Nanobody design against a Crossiella barstar family protein

The target is a barstar family protein from an unclassified Crossiella, and the sequence used may be just one domain of it. The binder is a 118-residue nanobody (VHH). Every binding effect described here is a prediction drawn from modeled structures, and nothing is measured.

Target sequence: MTAVEHVVDGSELRTKRAVLQAFARALSFPDYFGANLDALYDCLTDLSWLPDGAHRLHWTHAEVLRRSDPAAFAGISEVLADAVAANPRLTVQVSA

Starting nanobody: QVQLVETGGGLVQPGGSLKLSCAASGSTSNFLFMGWYRQAPGKQRELVATMGRSGFTISEDSVKGRFTISRDNAKNTVYLQMNSLKPEDTAVYYCNAFEFLGTAEDYWGQGTQVTVSS

A model of the two together, with the target as the first chain:
């Protein structure tokens, strides 16, 4: 089964809001997405609006956020890990 | 006050394996991230892999599938299992511990040499 790839280029994403909005664009989150960590988890564990099958989120240059907003980086990373554990349709790759 | 001590570097042939270990002392913090950077001669220091205290990992694409990071939070220790080593992995490997307590704090080890050569 081939996963659909969704890439977030993090090279200029320096805040929690910027990264969450980029995730929302890459994964086509519904208009009700509130750009907060609870909403991120809810959307990542749903994904019903995307084509059937597996979806892979690839967040590149994630070190940019880690340097600029380390609390946000930690929180987002924990949500990604939790969502992947809860949603078998979702995989995540994070790269520096 | 925080000291990071790396072990496990050395000389290996291409295709070989090494396991790096880094223990942090002088702190009671459970570091937000612990991981490894490397610096080859004439190059900038680059992230190899890092792991959050919850187990989430970040690594460079070039080491995916060959290097595995793991962490023992109770011992403030991070490990890097390096398999299928290539000459381009030759570098000084630095342990890094990262914490955010009102300000971002990075701690660095002295480095351990890894040389992959036939």
């Amino acid at each position: 089964m081939t996963a659909v790839e969704h890439v977030v280029d993090g090279s200029e994403l320096r805040t929690k809001r910027a990264v969450l909005q980029a995730f929302a664009r890459a994964l086509s989150f519904p208009d009700y997405f509130g750009a907060n960590l609870d909403a991120l988890y809810d959307c990542l564990t749903d994904l019903s609006w995307l084509p059937d099958g597996a979806h892979r989120l690839h967040w590149t240059h994630a070190e940019v956020l880690r340097r600029s907003d380390p609390a946000a980086f930690a929180g987002i990373s924990e949500v990604l890990a939790d969502a992947v554990a809860a949603n078998p349709r979702l995989t995540v790759q994070v790269s520096a | 006050q925080v000291q990071l001590v790396e072990t496990g570097g050395g000389l290996v042939q291409p295709g070989g394996s090494l396991k790096l270990s880094c223990a942090a002392s002088g702190s009671t913090s459970n570091f937000l991230f612990m991981g490894w950077y490397r610096q080859a001669p004439g190059k900038q220091r680059e992230l190899v892999a890092t792991m959050g205290r919850s187990g989430f990992t970040i690594s460079e694409d070039s080491v995916k599938g060959r290097f595995t990071i793991s962490r023992d939070n109770a011992k403030n220790t991070v490990y890097l299992q390096m398999n299928s080593l290539k000459p381009e992995d030759t570098a000084v490997y630095y342990c890094n511990a990262f914490e955010f307590l009102g300000t971002a704090e990075d701690y660095w080890g002295q480095g351990t040499q890894v040389t992959v050569s036939s």

Numbering is sequential along each chain and follows no antibody scheme. The site covers a helical stretch of the target, roughly E63 to V84, and the strand and tail from V92 to A96.

At the start, CDR1 places L32 against target A74 and F33 against target F73. In CDR2, F56 lies across target S77, L80, A81 and V94, while I58 meets target F73, V94 and S95. In CDR3, F98 and F100 flank target P70, and D106 forms a salt bridge with target R66. Framework Y37 hydrogen-bonds to target E63 and R66.

Swaps are always in the binder. Each variant is built on the best design so far, called the parent, and compared with it.

Variant 1. Following F56W and I58F, predicted binding is reduced. Both swaps enlarge CDR2 side chains already in contact, F56 between the target's helix and strand and I58 beside target F73. Crowding is plausible, but the variant cannot be placed reliably on the target, so its contacts are unknown.

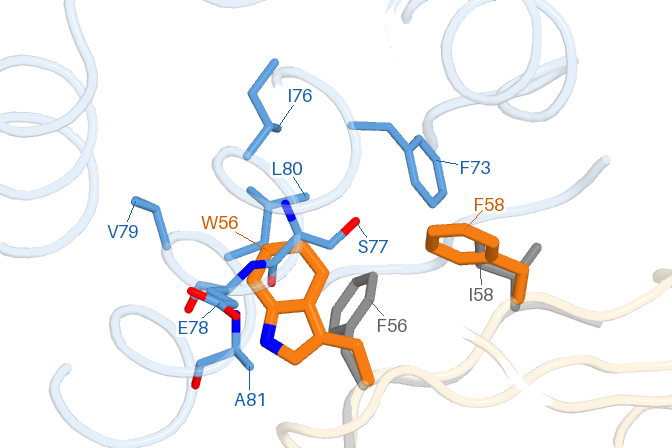
F56W and I58F are overlaid on the parent's pose near target F73, S77, L80 and A81, with old side chains gray, new ones orange and target residues blue. Each close-up shows one of several predicted models, with close polar atoms joined by dashes; only those that persist from model to model count as bonds in the text.

Variant 2. In silico, the affinity of the S59I, F98Y, F100V variant declines relative to the parent. S59 only grazes the end of the target strand, whereas F98 covers target R66 and P70, and F100 covers target P70 and A71. The added hydroxyl or the lost ring may disturb that nonpolar patch, though no trustworthy complex emerges to show it.

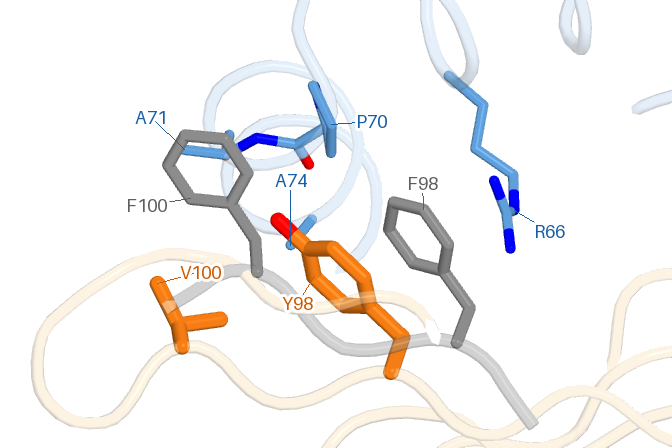
F98Y and F100V are shown with target R66, P70, A71 and A74.

Variant 3. In this binder, T103G is predicted to reduce binding. T103 in CDR3 has no stable contact with the target, and the variant's placement is uncertain. Glycine allows more backbone freedom than threonine, so a looser loop is one possible cause.

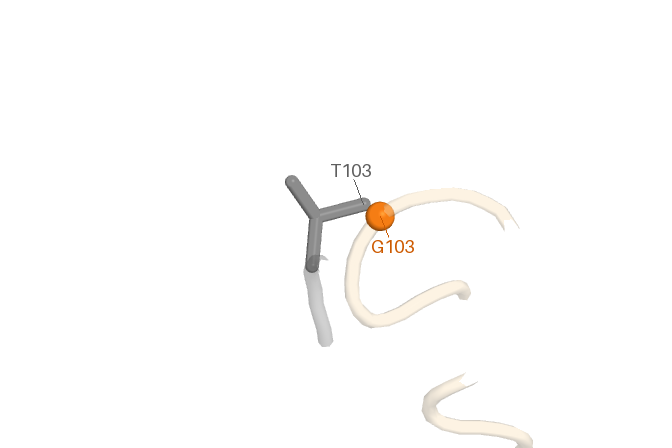
T103G is overlaid on the parent's pose, with no target residue near enough to draw.

Variant 4. Given T57V and F98Y, the model expects diminished binding. T57V replaces a hydroxyl with a methyl at a position skimming target V94, while F98Y adds a hydroxyl to the ring by target R66 and P70. The binding mode is unresolved. F98Y is shared with variant 2, which makes it a suspect, but it is not tested alone.

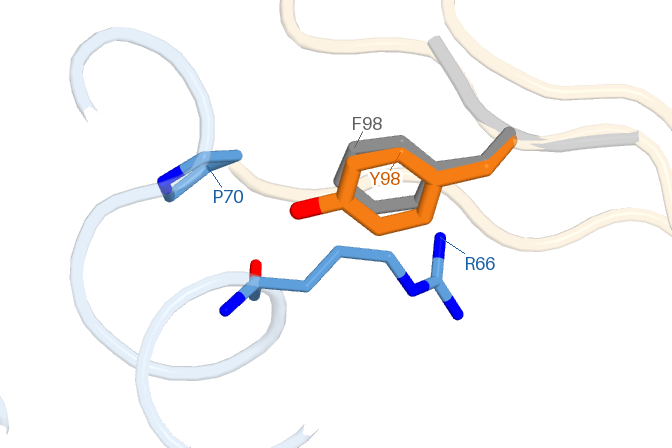
F98Y is overlaid on the parent's pose beside target R66 and P70.

Variant 5. Against the parent, F33Y is predicted to leave the nanobody a poorer binder. F33 rests on target F73, and the only change is a hydroxyl at the ring's tip. No dependable pose results, but the decline suggests that this spot lacks room or a partner for a polar group.

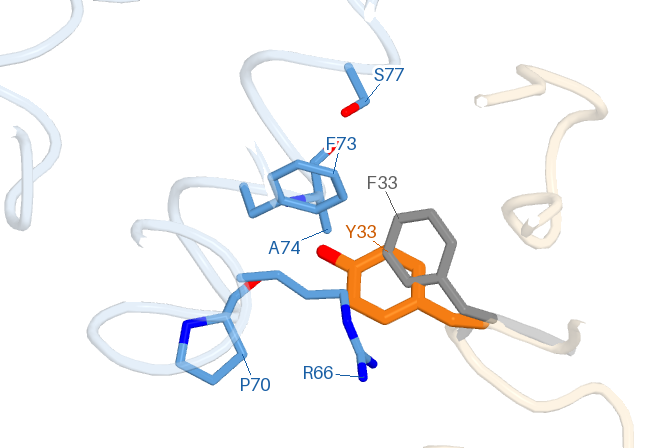
F33Y is overlaid on the parent's pose among target R66, P70, F73, A74 and S77.

Variant 6. Following F33M, F56L and F98E, modeled binding drops. The swaps remove aromatic rings from target F73, the surface around target L80 and target P70, respectively. Glutamate could in principle pair with target R66, but it is a poor cover for proline. The variant has no credible docking, and the effects cannot be separated.

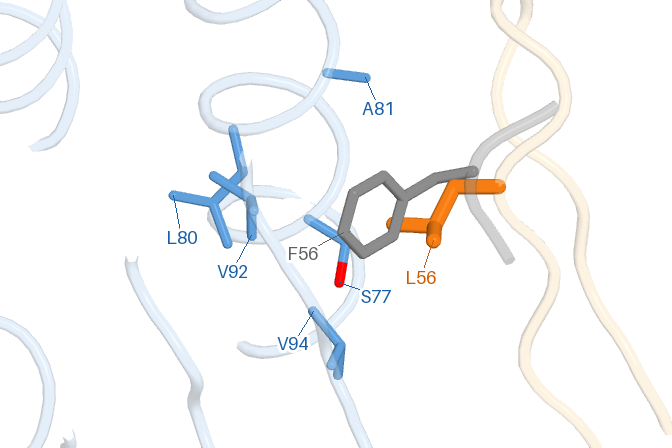
F56L is shown with target S77, L80, A81, V92 and V94.

Variant 7. The S54L, I58L, F100T variant has a lower computed affinity than the parent. S54L puts a greasy side chain at the fringe of acidic target E78, I58L moves a branch point beside target F73 and V94, and F100T sets a small polar group where a ring covered target P70 and A71. Any of these could matter, and the pose is too uncertain to tell.

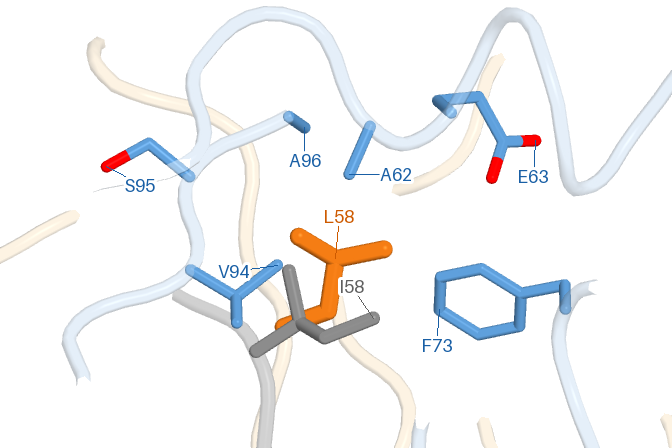
I58L is shown with target E63, F73, V94, S95 and A96.

Variant 8. In this binder, F33D with F100I lowers predicted binding. Aspartate brings a charge to the nonpolar contact with target F73, which is usually costly, and isoleucine offers target P70 and A71 less surface than phenylalanine. Neither explanation can be checked, as the model does not settle on a complex.

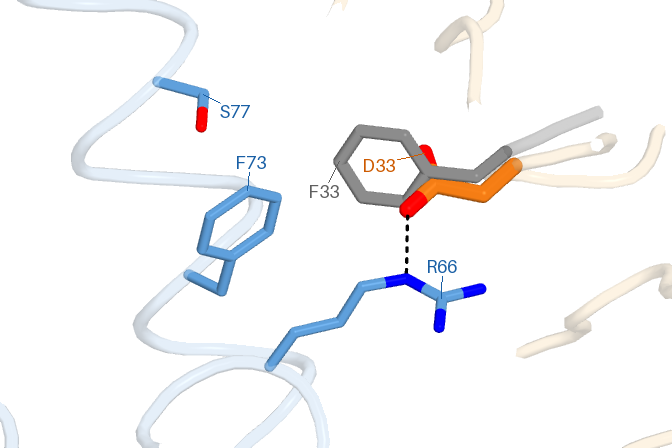
F33D is shown with target R66, F73 and S77.

Variant 9. Given G52L, the model expects improved binding. G52 in CDR2 has no side chain and no lasting contact, whereas leucine reaches target S77 and E78, probably filling empty space along the helix. Binder L32 also gains target E78. Binder F56 trades target S77 and L80 for V92, and binder F100 leaves target P70. This variant becomes the parent.

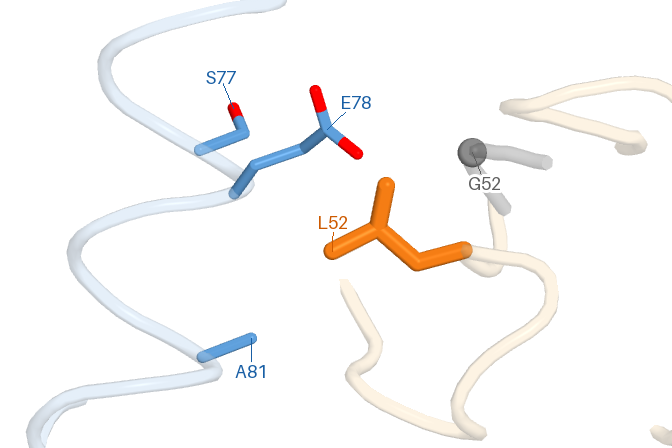
G52L is shown with target S77, E78 and A81.

Variant 10. Against the new parent, I58L and F98L are predicted to make a poorer binder. L58 keeps target V94 but loses target F73, while L98 retains the contact with target P70. Binder F33 picks up target A74. The lost contact with target F73 may contribute, although the two swaps are not tested apart.

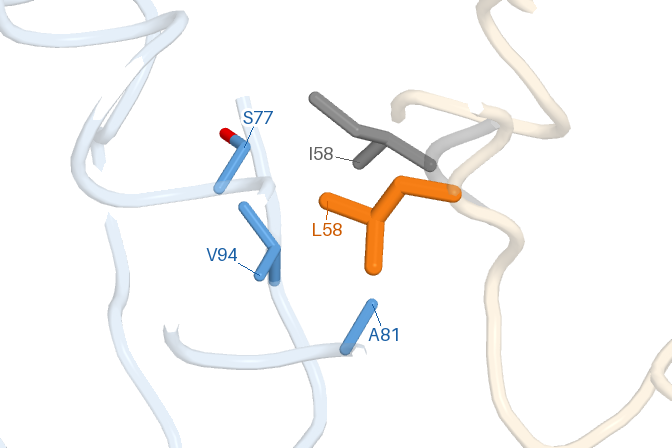
I58L is shown near target S77, A81 and V94, with the parent overlaid on the variant's pose.

Variant 11. Following G55I, F56I and I58T, predicted binding is greatly enhanced. The pose shifts, and I55 meets target A81 where glycine had no steady contact. I56 gives up the hold F56 had on target A81, V92 and V94, and T58 leaves target F73 and merely brushes the strand. Binder R53 gains a salt bridge with target E78, while binder Y37 loses its hydrogen bond to target R66. The benefit seems to come from reseating CDR2 as a whole, and all three swaps carry forward.

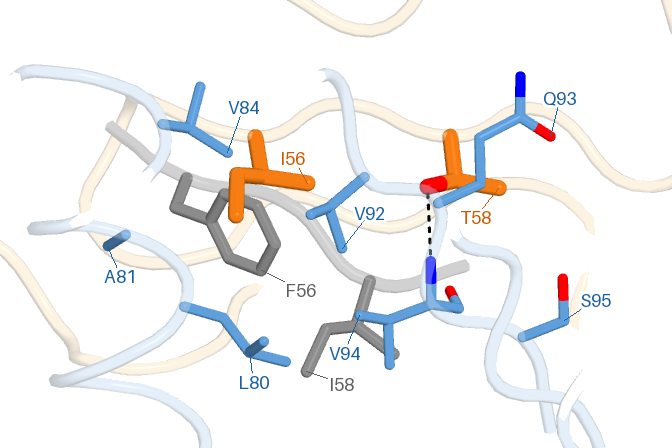
F56I and I58T are shown with target L80, A81, V84 and V92 to S95.

Variant 12. In silico, the S54A variant's affinity falls below the parent's. Neither serine nor alanine here engages the target, but neighboring binder I55 loses target A81. The serine may help hold the CDR2 turn in shape.

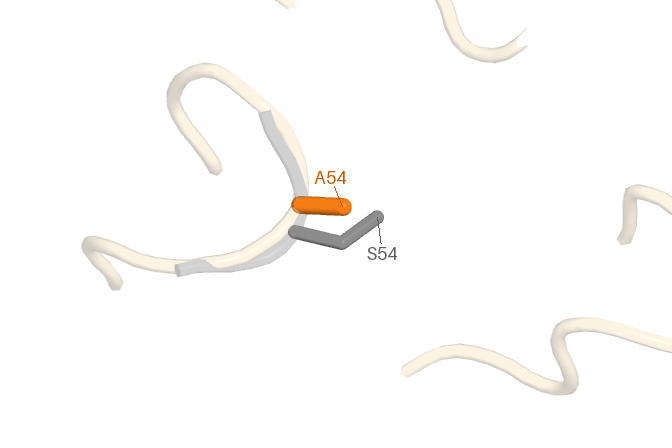
S54A is shown, with no target residue within drawing range.

Variant 13. In this parent, T103G sharply reduces predicted binding. Neither residue contacts the target consistently, so contacts do not explain the loss. Together with variant 3, the result suggests that threonine supports the conformation of CDR3.

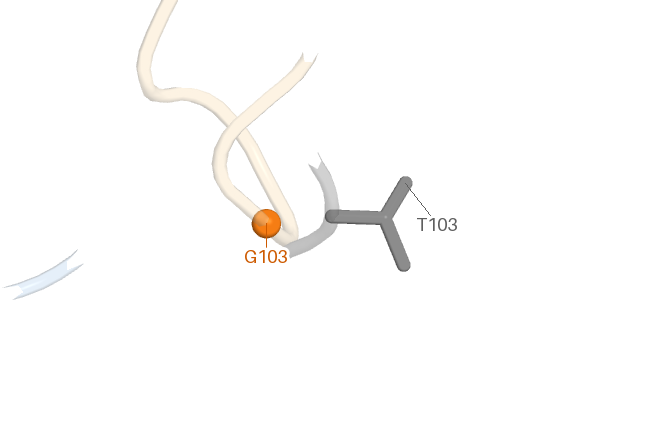
T103G is shown, with no target residue close enough to appear.

Variant 14. Given L52N, R53T and T57I, the model expects greatly diminished binding. N52 exchanges leucine's packing against target S77 for a hydrogen bond to its backbone. T53 loses the salt bridge with target E78 and most of the contact with target A81. I57 newly reaches target F73, V94 and S95, binder I55 adds target V94, and binder Y37 regains target R66. The losses along the helix may outweigh these gains.

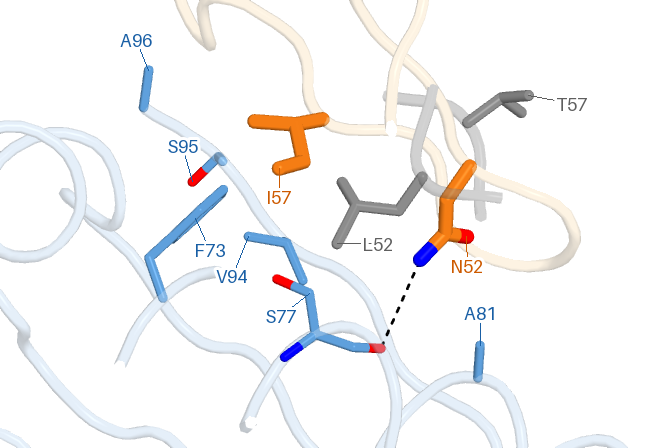
T57I and L52N are shown near target F73, S77, A81 and V94, with the parent overlaid on the variant's pose.

Variant 15. Against the parent, L32G, F33R and D106M are predicted to leave a far poorer binder. L32G removes the side chain lying on target A74, S77 and E78. F33R puts a positive charge near target R66 and F73, and D106M removes the salt bridge partner of target R66. Lost packing and charge repulsion are both plausible, but no reliable structure is available to confirm either.

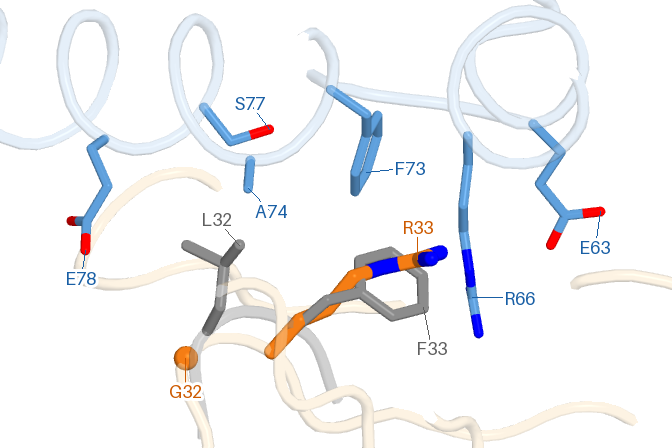
F33R and L32G are overlaid on the parent's pose near target R66, F73, A74, S77 and E78.

Variant 16. Following F31I, T57V and E99V, modeled binding is enhanced. Positions 31 and 99 stay off the target before and after. V57 now leans on target V94, a nonpolar pairing that threonine did not sustain. Binder I55 gains target V92 and binder Y37 recovers its hydrogen bond to target R66, though binder R53 loses its salt bridge with target E78. T57V has the most direct rationale, but it is not isolated and was part of the weaker variant 4. The three swaps join the parent.

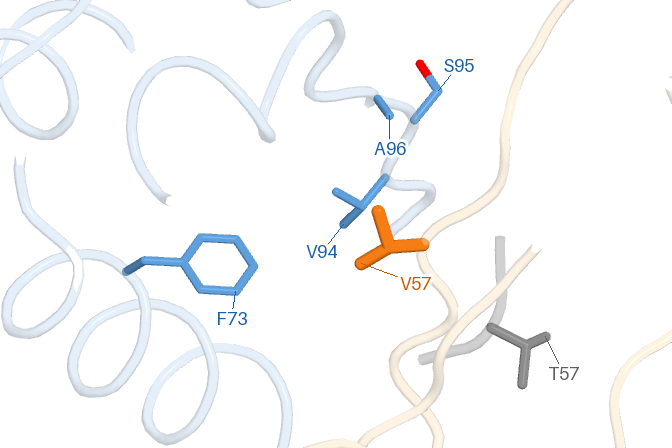
T57V is shown near target F73, V94, S95 and A96, with the parent overlaid on the variant's pose.

Variant 17. The computed affinity of the I55L, I56P, V57T variant declines steeply. L55 keeps target A81 and V92 but trades target L80 for V84, P56 stays marginal, and T57 lets go of target V94. The pose moves, with binder F33, L52 and R53 losing target S77, E78 and A81, respectively, despite gains near target R66, P70 and A96. Proline's backbone constraint and the restored hydroxyl may both unseat CDR2.

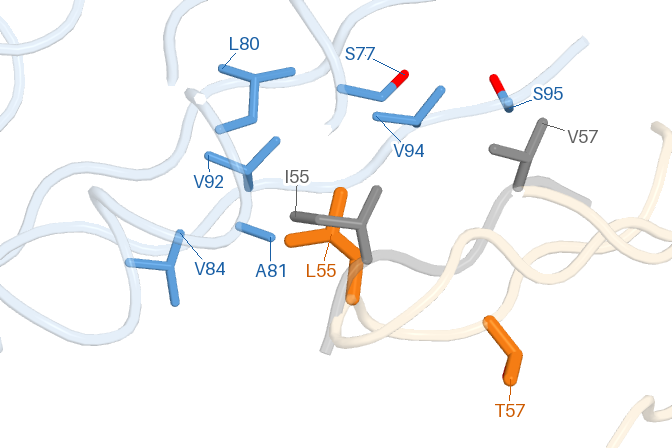
I55L and V57T are shown with target L80, A81, V84, V92 and V94.

Variant 18. In this binder, F98L with A104V boosts predicted binding. L98 keeps target P70 but drops target R66 and F73, while V104 extends alanine's contact with target P70 to include A71. Binder F100 leaves target A71 and A74, and binder L32 leaves target E78. F98L was also in the weaker variant 10, so its value may depend on the larger neighbor at 104 or the altered pose. Both swaps are kept.

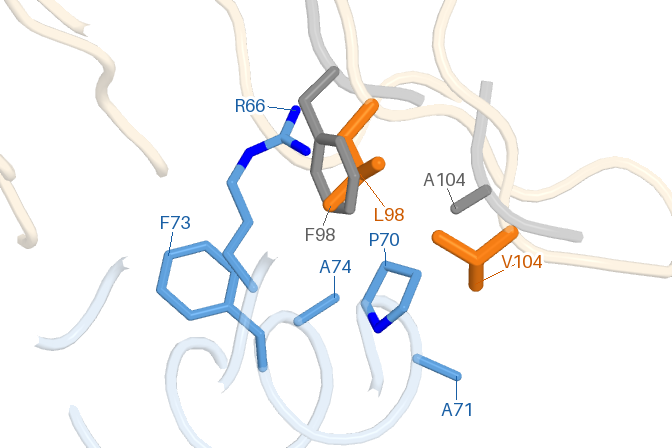
F98L and A104V are shown with target R66, P70, A71, F73 and A74.

Variant 19. Given F33L, the model expects diminished binding. Leucine still touches target F73 but no longer reaches target S77, and binder Y37 loses its hydrogen bond to target R66. Taken with F33Y, this suggests that the position needs both the reach of a ring and a nonpolar tip.

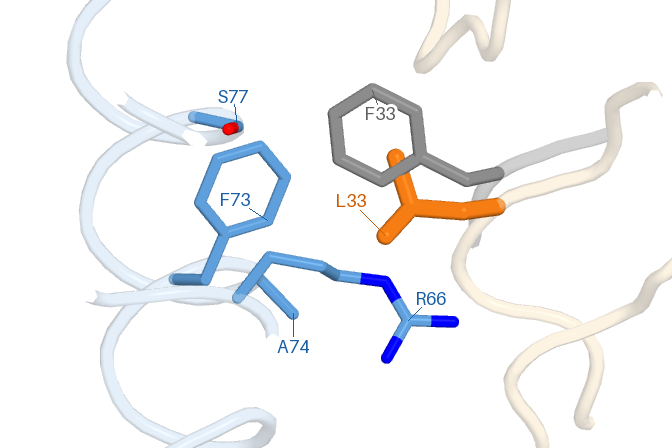
F33L is shown with target R66, F73, A74 and S77.

The best design overall is variant 18, which carries F31I, G52L, G55I, F56I, T57V, I58T, F98L, E99V and A104V. It is predicted to bind far better than the start, and its interface is modeled with confidence.

Final nanobody: QVQLVETGGGLVQPGGSLKLSCAASGSTSNILFMGWYRQAPGKQRELVATMLRSIIVTSEDSVKGRFTISRDNAKNTVYLQMNSLKPEDTAVYYCNALVFLGTVEDYWGQGTQVTVSS

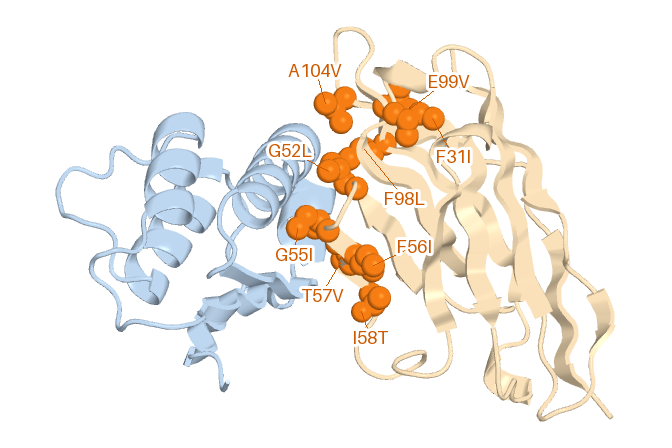
The whole final complex is shown with the target pale blue, the binder pale orange and the side chains that differ from the start as orange spheres.

Against this target, the predictions favor nonpolar coverage of the helix and strand. Binder F33 belongs against target F73 and S77, with L32 on target A74. CDR2 does best with aliphatic side chains: L52 against target E78, I55 against target L80, A81 and V92, and V57 against target V94 and S95. In CDR3, binder L98 and V104 together cover the patch at target P70 and A71. Among these, only positions 33 and 52 are tested by single swaps, so the rest are supported as combinations.

Polar contacts complete the modeled interface. Target R66 takes a salt bridge from binder D106 and hydrogen bonds from binder Y37 and N96, and target D82 pairs with binder R53. Binder E60 hydrogen-bonds to target S95, and binder T58 makes a backbone hydrogen bond with target A96.

The predictions argue against replacing binder F33, and against trimming binder S54 to alanine or T103 to glycine, even though those two lie off the interface. With less certainty, they disfavor polar side chains at binder positions 52, 57 and 98, proline at 56, and removing the charges of binder R53 and D106.